# Swapping side chains on a minibinder for the Sickie CH domain

The target is the calponin-homology (CH) domain of Drosophila melanogaster protein Sickie.

Target sequence: RDYAEIYTDWANYYLERAKSKRKVTDLSADCRDGLLLAEVIEAVTSFKVPDLVKKPKNQQQMFDNVNSCLHVLRSQSVGGLENITTNDICAGRLKAVLALFFALSRFKQ

Starting binder sequence: SNEEEEEEILSPAIAGEIKERIRRLSKEEREELRKFVDKLEEALNEDDDPELKVLRKAMRKYVKIAREALQ

Modelled complex:
Amino acid sequence: RDYAEIYTDWANYYLERAKSKRKVTDLSADCRDGLLLAEVIEAVTSFKVPDLVKKPKNQQQMFDNVNSCLHVLRSQSVGGLENITTNDICAGRLKAVLALFFALSRFKQ
Amino acid sequence: SNEEEEEEILSPAIAGEIKERIRRLSKEEREELRKFVDKLEEALNEDDDPELKVLRKAMRKYVKIAREALQ
């Protein structure tokens, strides 16, 4: 089992319990536009991510969505986010996505 | 230097916060955490990707902390 599969199953566990109609199928790719990530954050933590662009049409709108996700987590004192950038997540960089889900899982548990 | 930064992220104070949260979990939540930690440890034991070396080190520390709290 690889780490992406572990965190995919973990995220889907909480999405299902929150009765989301969304499912993670490709962890790093699915986080790039910020919308599914925001839904995972809400399902795991109950923190609502504000000001989301619901149908992002360019890279700046996707960046803004992901930035709002990271901002909410940082403002709620989720630790371990210091070396994660919005650009890394928007680029689908697996190391950064894994570090993000690791931080989120530590916070939840 | 990155290893020092990762160790500061999982400092004794942060480790204590993690343990407190785990000890307050419900029985169902503790069982789900144990399953997650088991899977993570299996992946850690088999992975040798050099890009993930620093992350693996932090994950191993978390696994140790979580198992101590689950006892």
């Amino acid at each position: 089992r690889d780490y992406a599969e572990i965190y995919t199953d973990w995220a889907n566990y909480y999405l299902e319990r929150a009765k989301s109609k969304r499912k993670v199928t490709d962890l790093s790719a699915d986080c790039r536009d910020g919308l599914l990530l925001a839904e995972v954050i809400e399902a795991v933590t109950s923190f609502k991510v504000p000001d989301l662009v619901k149908k992002p049409k360019n890279q700046q709108q996707m960046f803004d969505n992901v930035n709002s996700c990271l901002h909410v987590l940082r403002s709620q004192s989720v630790g371990g986010l210091e070396n994660i950038t919005t650009n890394d997540i928007c680029a689908g960089r697996l190391k950064a996505v894994l570090a993000l889900f690791f931080a989120l899982s530590r916070f939840k548990q | 230097s990155n290893e020092e930064e990762e160790e500061e992220i999982l400092s004794p104070a942060i480790a204590g916060e993690i343990k407190e949260r785990i000890r307050r979990l419900s029985k169902e939540e503790r069982e789900e955490l144990r399953k997650f930690v088991d899977k993570l440890e299996e992946a850690l034991n088999e992975d040798d990707d050099p890009e993930l070396k620093v992350l693996r080190k932090a994950m191993r520390k978390y696994v140790k902390i979580a198992r101590e709290a689950l006892q």

All structures and binding changes here come from computer predictions, not laboratory measurements.

## 1. L33N and M59L

Problem: What do L33N in binder helix 3 and M59L in helix 4 do to the starting design, the first parent?

Solution: They are expected to reduce affinity sharply. N33 adds a hydrogen bond to target Q109, but L59 loses target Y7, and binder Y62 loses target R106. Poorer packing may outweigh the new bond, and the parent stays.

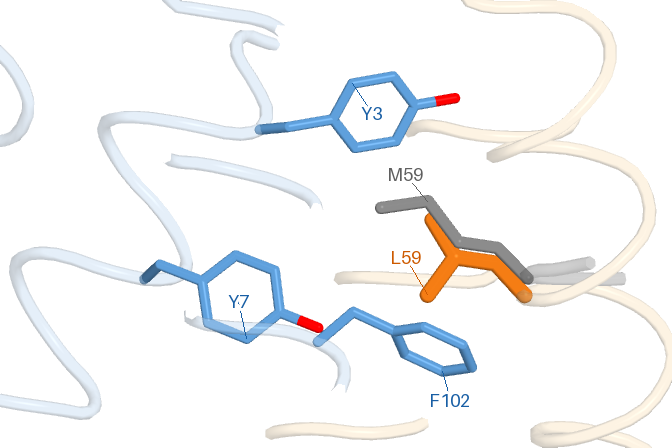
M59L beside target Y3, Y7 and F102, with the old side chain gray, the new one orange and target residues blue. Here and below, any dashes link polar atoms that lie close in one sampled model; some don't hold up in repeat predictions, and the text doesn't count them.

## 2. R21D and L52E

Problem: How does the binder fare with R21D in helix 2 and L52E in a loop?

Solution: The pair is predicted to be very damaging and is dropped. D21 loses arginine's hydrogen bond to the target F107 backbone. E52 forms a salt bridge with target K95 but gives up target Y3, possibly a poor trade for hydrophobic packing.

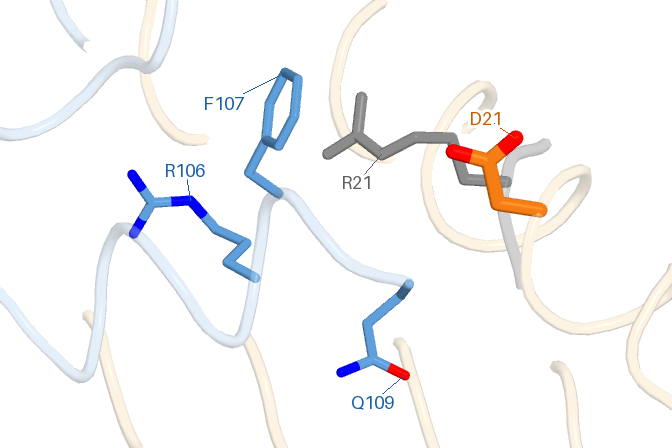
R21D near target R106, F107 and Q109.

## 3. L52V and L55A

Problem: What follows from shrinking two binder leucines, with L52V in the loop and L55A in helix 4?

Solution: This is computed to be highly unfavorable, so both leucines stay. In the parent they cover target Y3, K95, L98, A99 and F102. The mutant cannot be placed reliably, so lost hydrophobic packing is only a plausible explanation.

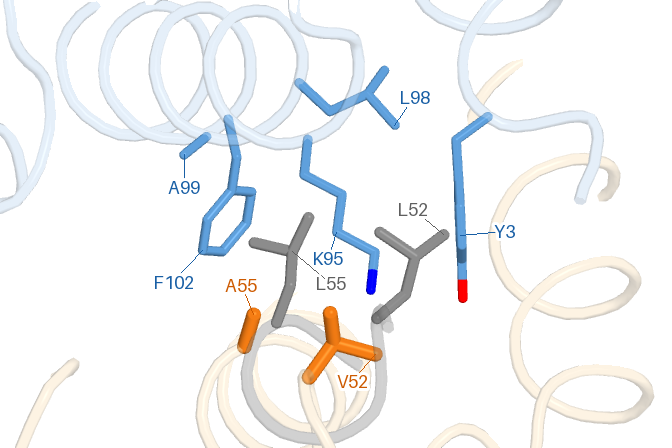
L52V and L55A with target Y3, K95, L98, A99 and F102.

## 4. I22K and E46Q

Problem: What is the effect of I22K in helix 2 with E46Q in helix 3?

Solution: Predicted affinity hardly moves, and the parent stays. K22 loses a faint contact with target Q109, while Q46 still grazes target R1. Binder E29 gains a salt bridge to target R17, perhaps offsetting a lost hydrogen bond from binder R21.

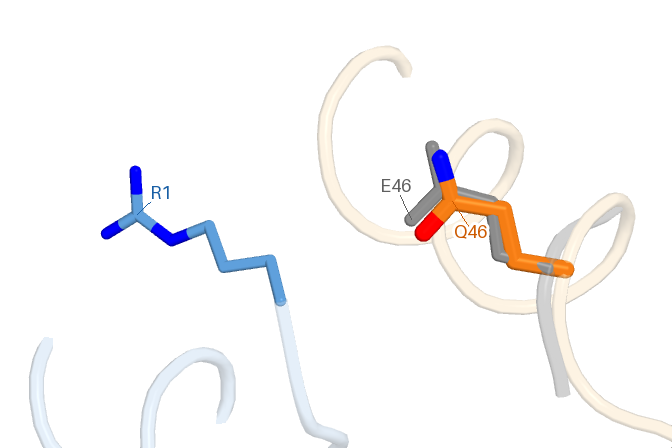
E46Q beside target R1.

## 5. R21K and E32R

Problem: How do R21K in helix 2 and E32R in helix 3 compare with the parent?

Solution: They are expected to enhance affinity, and this mutant becomes the parent. K21 keeps the bond to the target F107 backbone, and R32 adds a hydrogen bond to target Y13, although binder E28 loses its salt bridge to target R17. Neither swap can be credited alone.

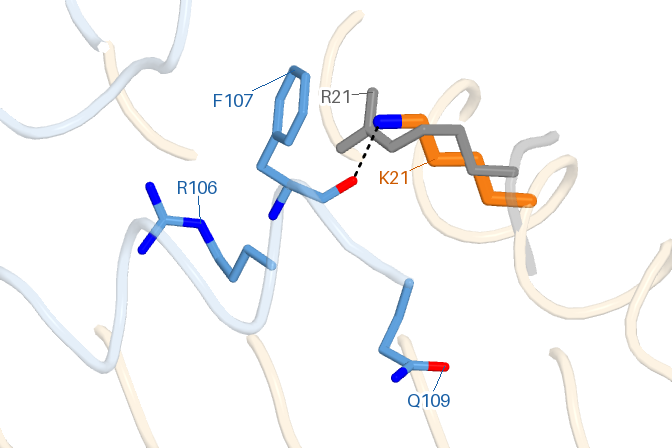
R21K near target R106, F107 and Q109.

## 6. I22S and L55F

Problem: What happens with I22S in helix 2 and L55F in helix 4?

Solution: The mutant is computed to be unfavorable and is set aside. S22 no longer brushes target Q109, and F55 gains target Y3 but loses target A99. A bulky ring may fit this hydrophobic patch less well than leucine.

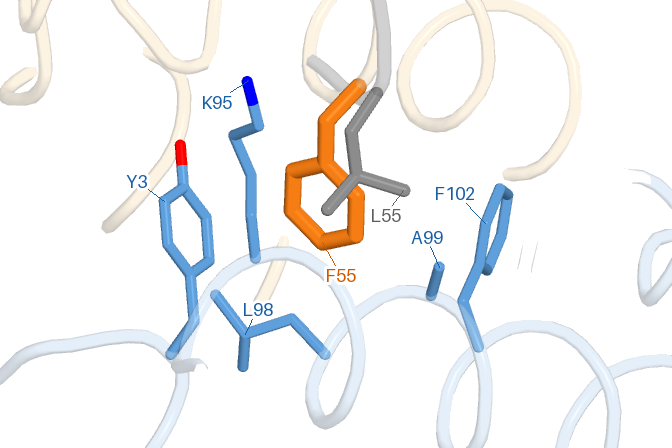
L55F among target Y3, L98, A99 and F102.

## 7. F36W and Y62V

Problem: What comes of replacing two binder aromatics, with F36W in helix 3 and Y62V in helix 4?

Solution: A large drop in affinity is predicted, so the parent stays. W36 keeps target I6, Y7 and W10 and adds a hydrogen bond to the I6 backbone, while V62 retains target F102 and R106. These contacts do not explain the loss.

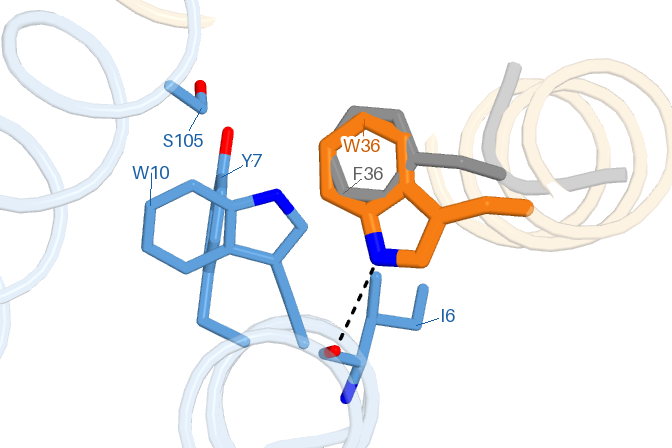
F36W against target I6, Y7 and W10.

## 8. R32Y and L40K

Problem: How do R32Y and L40K, both in helix 3, fare?

Solution: They are predicted to be severely damaging and are discarded. Y32 trades a hydrogen bond to target Y13 for contact with target W10. K40 leaves target Y3 and hydrogen-bonds to target Y7, and burying its charge among aromatic rings is probably costly.

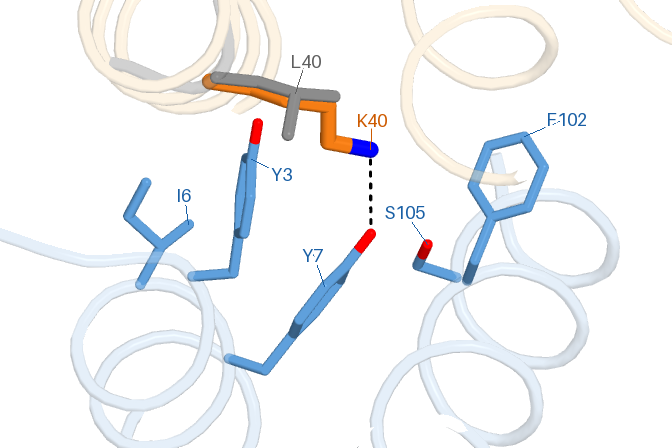
L40K near target Y3, I6, Y7 and F102.

## 9. K39M and R56N

Problem: What do K39M in helix 3 and R56N in helix 4 do?

Solution: The swaps are predicted to be tolerated, without a gain, and are not kept. M39 holds target I6 and adds target R1, while N56 turns a slight contact with target Y3 into a hydrogen bond. Extra contacts need not improve a design.

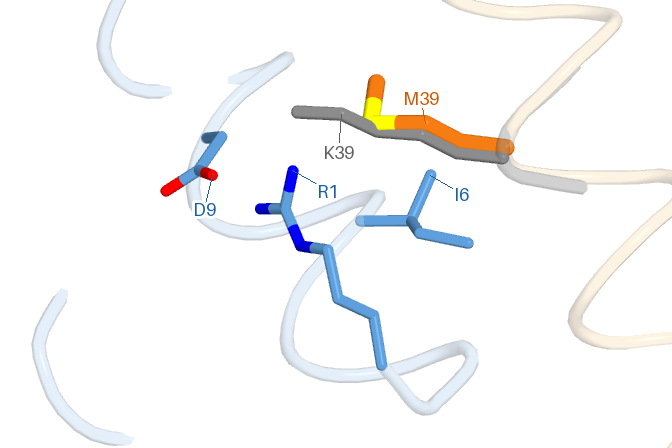
K39M beside target R1, I6 and D9.

## 10. R32E and K39E

Problem: What if R32E and K39E reverse two charges on helix 3?

Solution: The computed effect is neutral, and the parent stays. E32 still lies against target Y13 without the hydrogen bond. E39 forms a salt bridge with target R1 but sits near the like-charged target D9, so gains and losses may cancel.

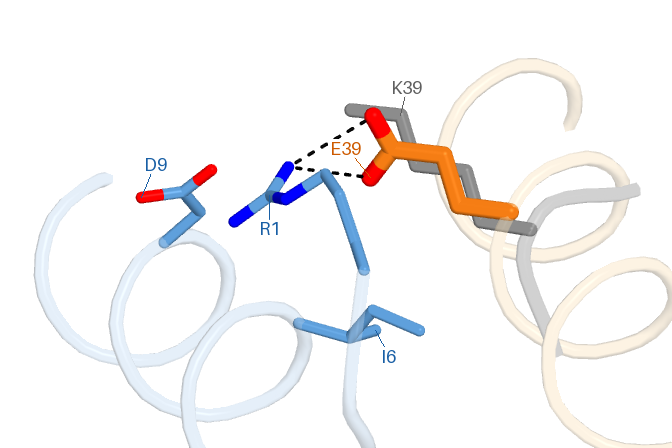
K39E with target R1, I6 and D9.

## 11. R32W and L44I

Problem: What results from R32W and L44I in helix 3?

Solution: The pair is predicted to be advantageous and gives the new parent. W32 loses the hydrogen bond to target Y13 but rests against both that ring and target W10, a plausible fit for a broad aromatic. I44 loosens contact with target Y3, while binder E29 gains a salt bridge to target R17 and binder L40 reaches target Y7. Either swap could contribute.

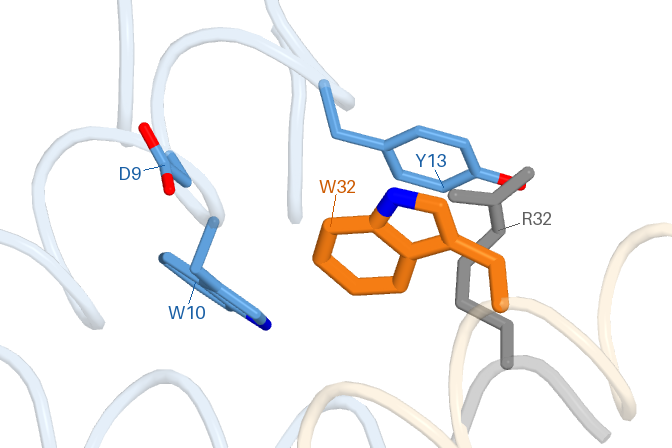
R32W near target D9, W10 and Y13.

## 12. E46K and D48T

Problem: How does the binder respond to E46K in helix 3 and D48T in the following loop?

Solution: Affinity is expected to stay about level, and neither swap is kept. Position 46 shifts its glancing contact from target R1 to D2, and position 48 has no lasting partner either way.

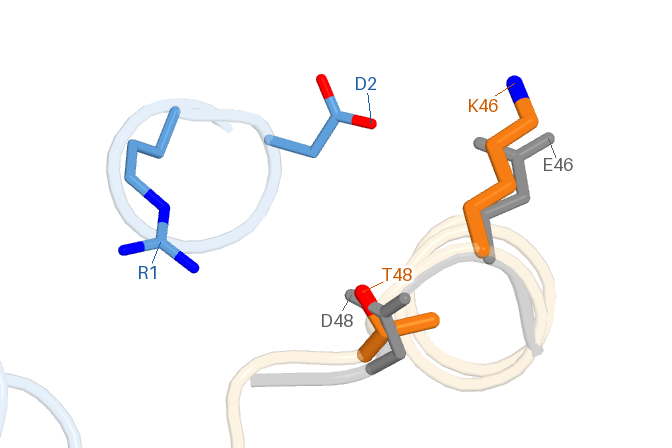
E46K and D48T with target R1 and D2.

## 13. E8A and E46K

Problem: What if E46K is paired with E8A in helix 1?

Solution: This mutant is computed to be neutral, leaving the parent in place. K46 again just skims target D2, and neither E8 nor A8 of the binder engages the target consistently.

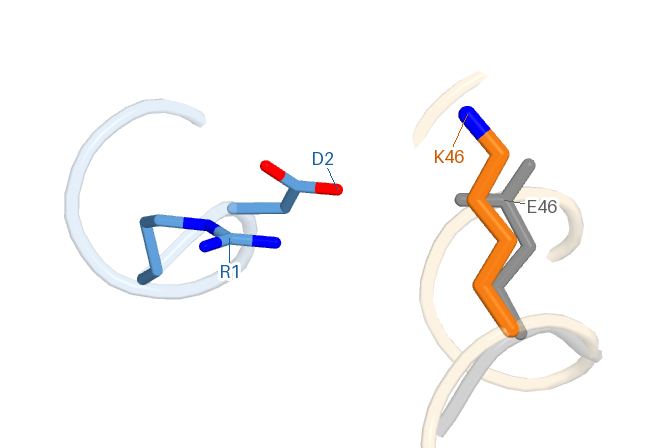
E46K beside target R1 and D2.

## 14. E8A and E20A

Problem: What do E8A in helix 1 and E20A in helix 2 change?

Solution: The pair is predicted to be tolerated, with no benefit, so the parent stays. Neither position holds a target contact before or after, which probably makes these charges dispensable.

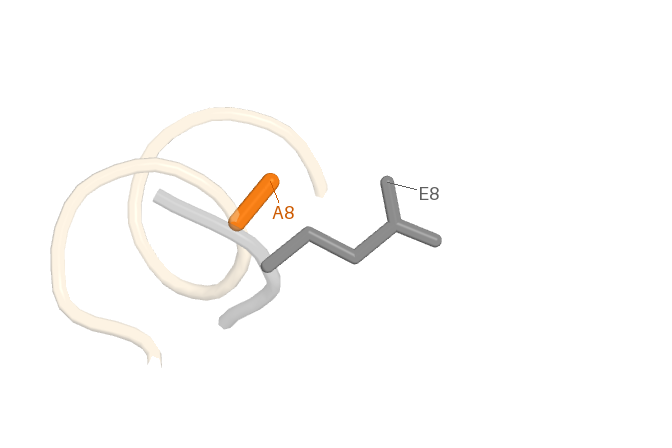
E8A, with no target residue close enough to draw.

## 15. I14M and W32R

Problem: How does I14M in helix 2 fare alongside W32R in helix 3?

Solution: Little change in affinity is expected, and the parent stays. R32 keeps target Y13 but loses target W10, and binder E29 loses its salt bridge. New contacts may compensate, including M14 against target G79 and a salt bridge from binder E5 to target K95.

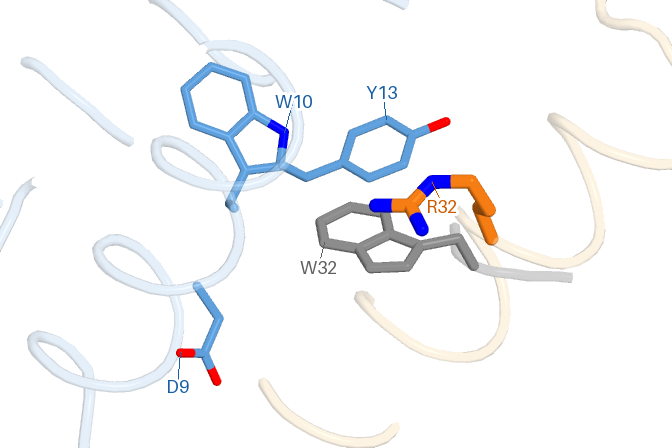
W32R near target D9, W10 and Y13.

## 16. K21E and W32K

Problem: What follows from K21E in helix 2 and W32K in helix 3?

Solution: The mutant is computed to be strongly unfavorable and is dropped. E21 cannot donate lysine's hydrogen bond to the target F107 backbone, and K32 loses target W10. Mutant 15 tolerates losing that ring contact, so the acid at 21 is the likelier cause, echoing mutant 2.

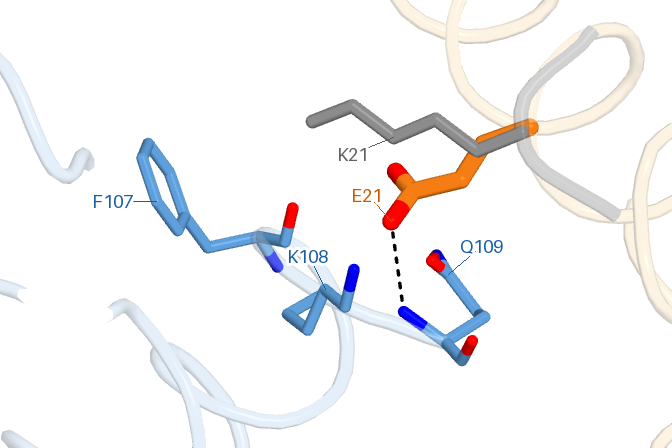
K21E beside target F107, K108 and Q109.

## 17. K39A and K57R

Problem: What is the effect of K39A in helix 3 with K57R in helix 4?

Solution: Predicted affinity is essentially unchanged, as is the parent. Even alanine at 39 reaches target I6, suggesting that lysine's charged tip matters little. Position 57 stays out of the interface.

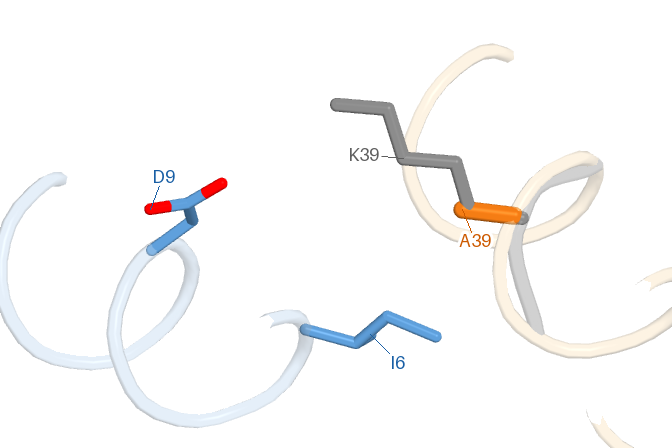
K39A near target I6 and D9.

## 18. K39M and L40M

Problem: How do the neighboring helix 3 swaps K39M and L40M fare?

Solution: They are expected to reduce affinity greatly and are not kept. M39 retains target I6, but M40 loses target Y3 and only grazes target Y7, which binder M59 loses. Since K39M is tolerated in mutant 9, disturbed packing around position 40 is the likelier cause.

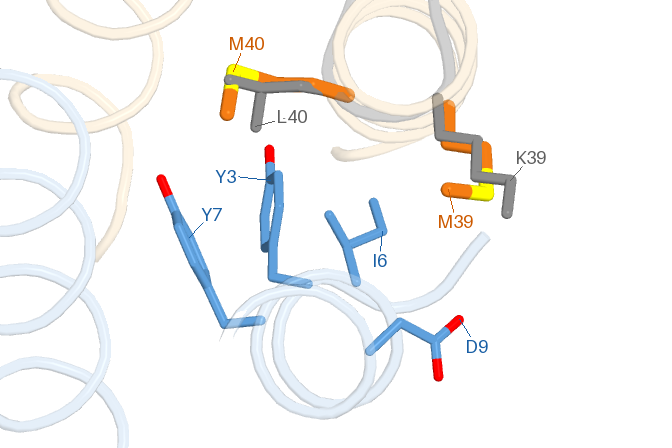
L40M and K39M with target Y3, I6, Y7 and D9.

## What the target wants from a binder

The best design is mutant 11, which carries R21K, E32W and L44I relative to the start and is computed to be far more favorable.

Final binder sequence: SNEEEEEEILSPAIAGEIKEKIRRLSKEEREWLRKFVDKLEEAINEDDDPELKVLRKAMRKYVKIAREALQ

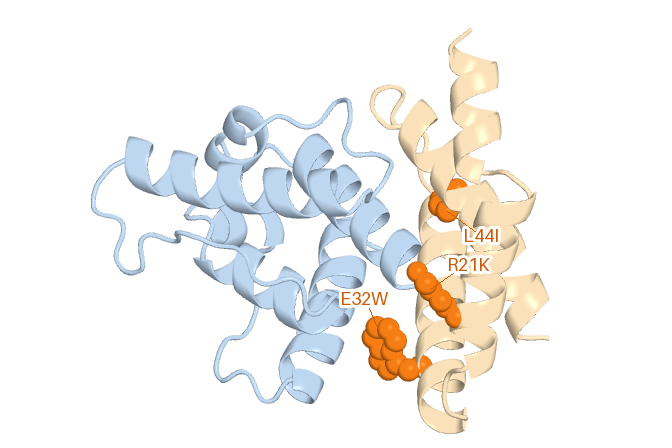
The final complex, with the target pale blue, the binder pale orange and side chains that differ from the start as orange spheres.

The predictions favor a closely fitted hydrophobic core. Binder F36 and L40 cover target Y3, I6, Y7 and W10, while binder L52, L55, M59 and Y62 line the target helix running through K95, F102 and R106. Every mutant that alters this set fares worse, even with similar side chains, although each carries two swaps.

Around that core, they favor a positive hydrogen-bond donor at binder position 21 for the target F107 backbone. Tryptophan at 32 appears to suit target W10 and Y13, though arginine does about as well alongside I14M. Binder positions 8, 20, 39, 46, 48 and 57 seem permissive. The changes to avoid are acids at 21 or 52, lysine or methionine at 40, and resized core side chains, even when they add a hydrogen bond or salt bridge.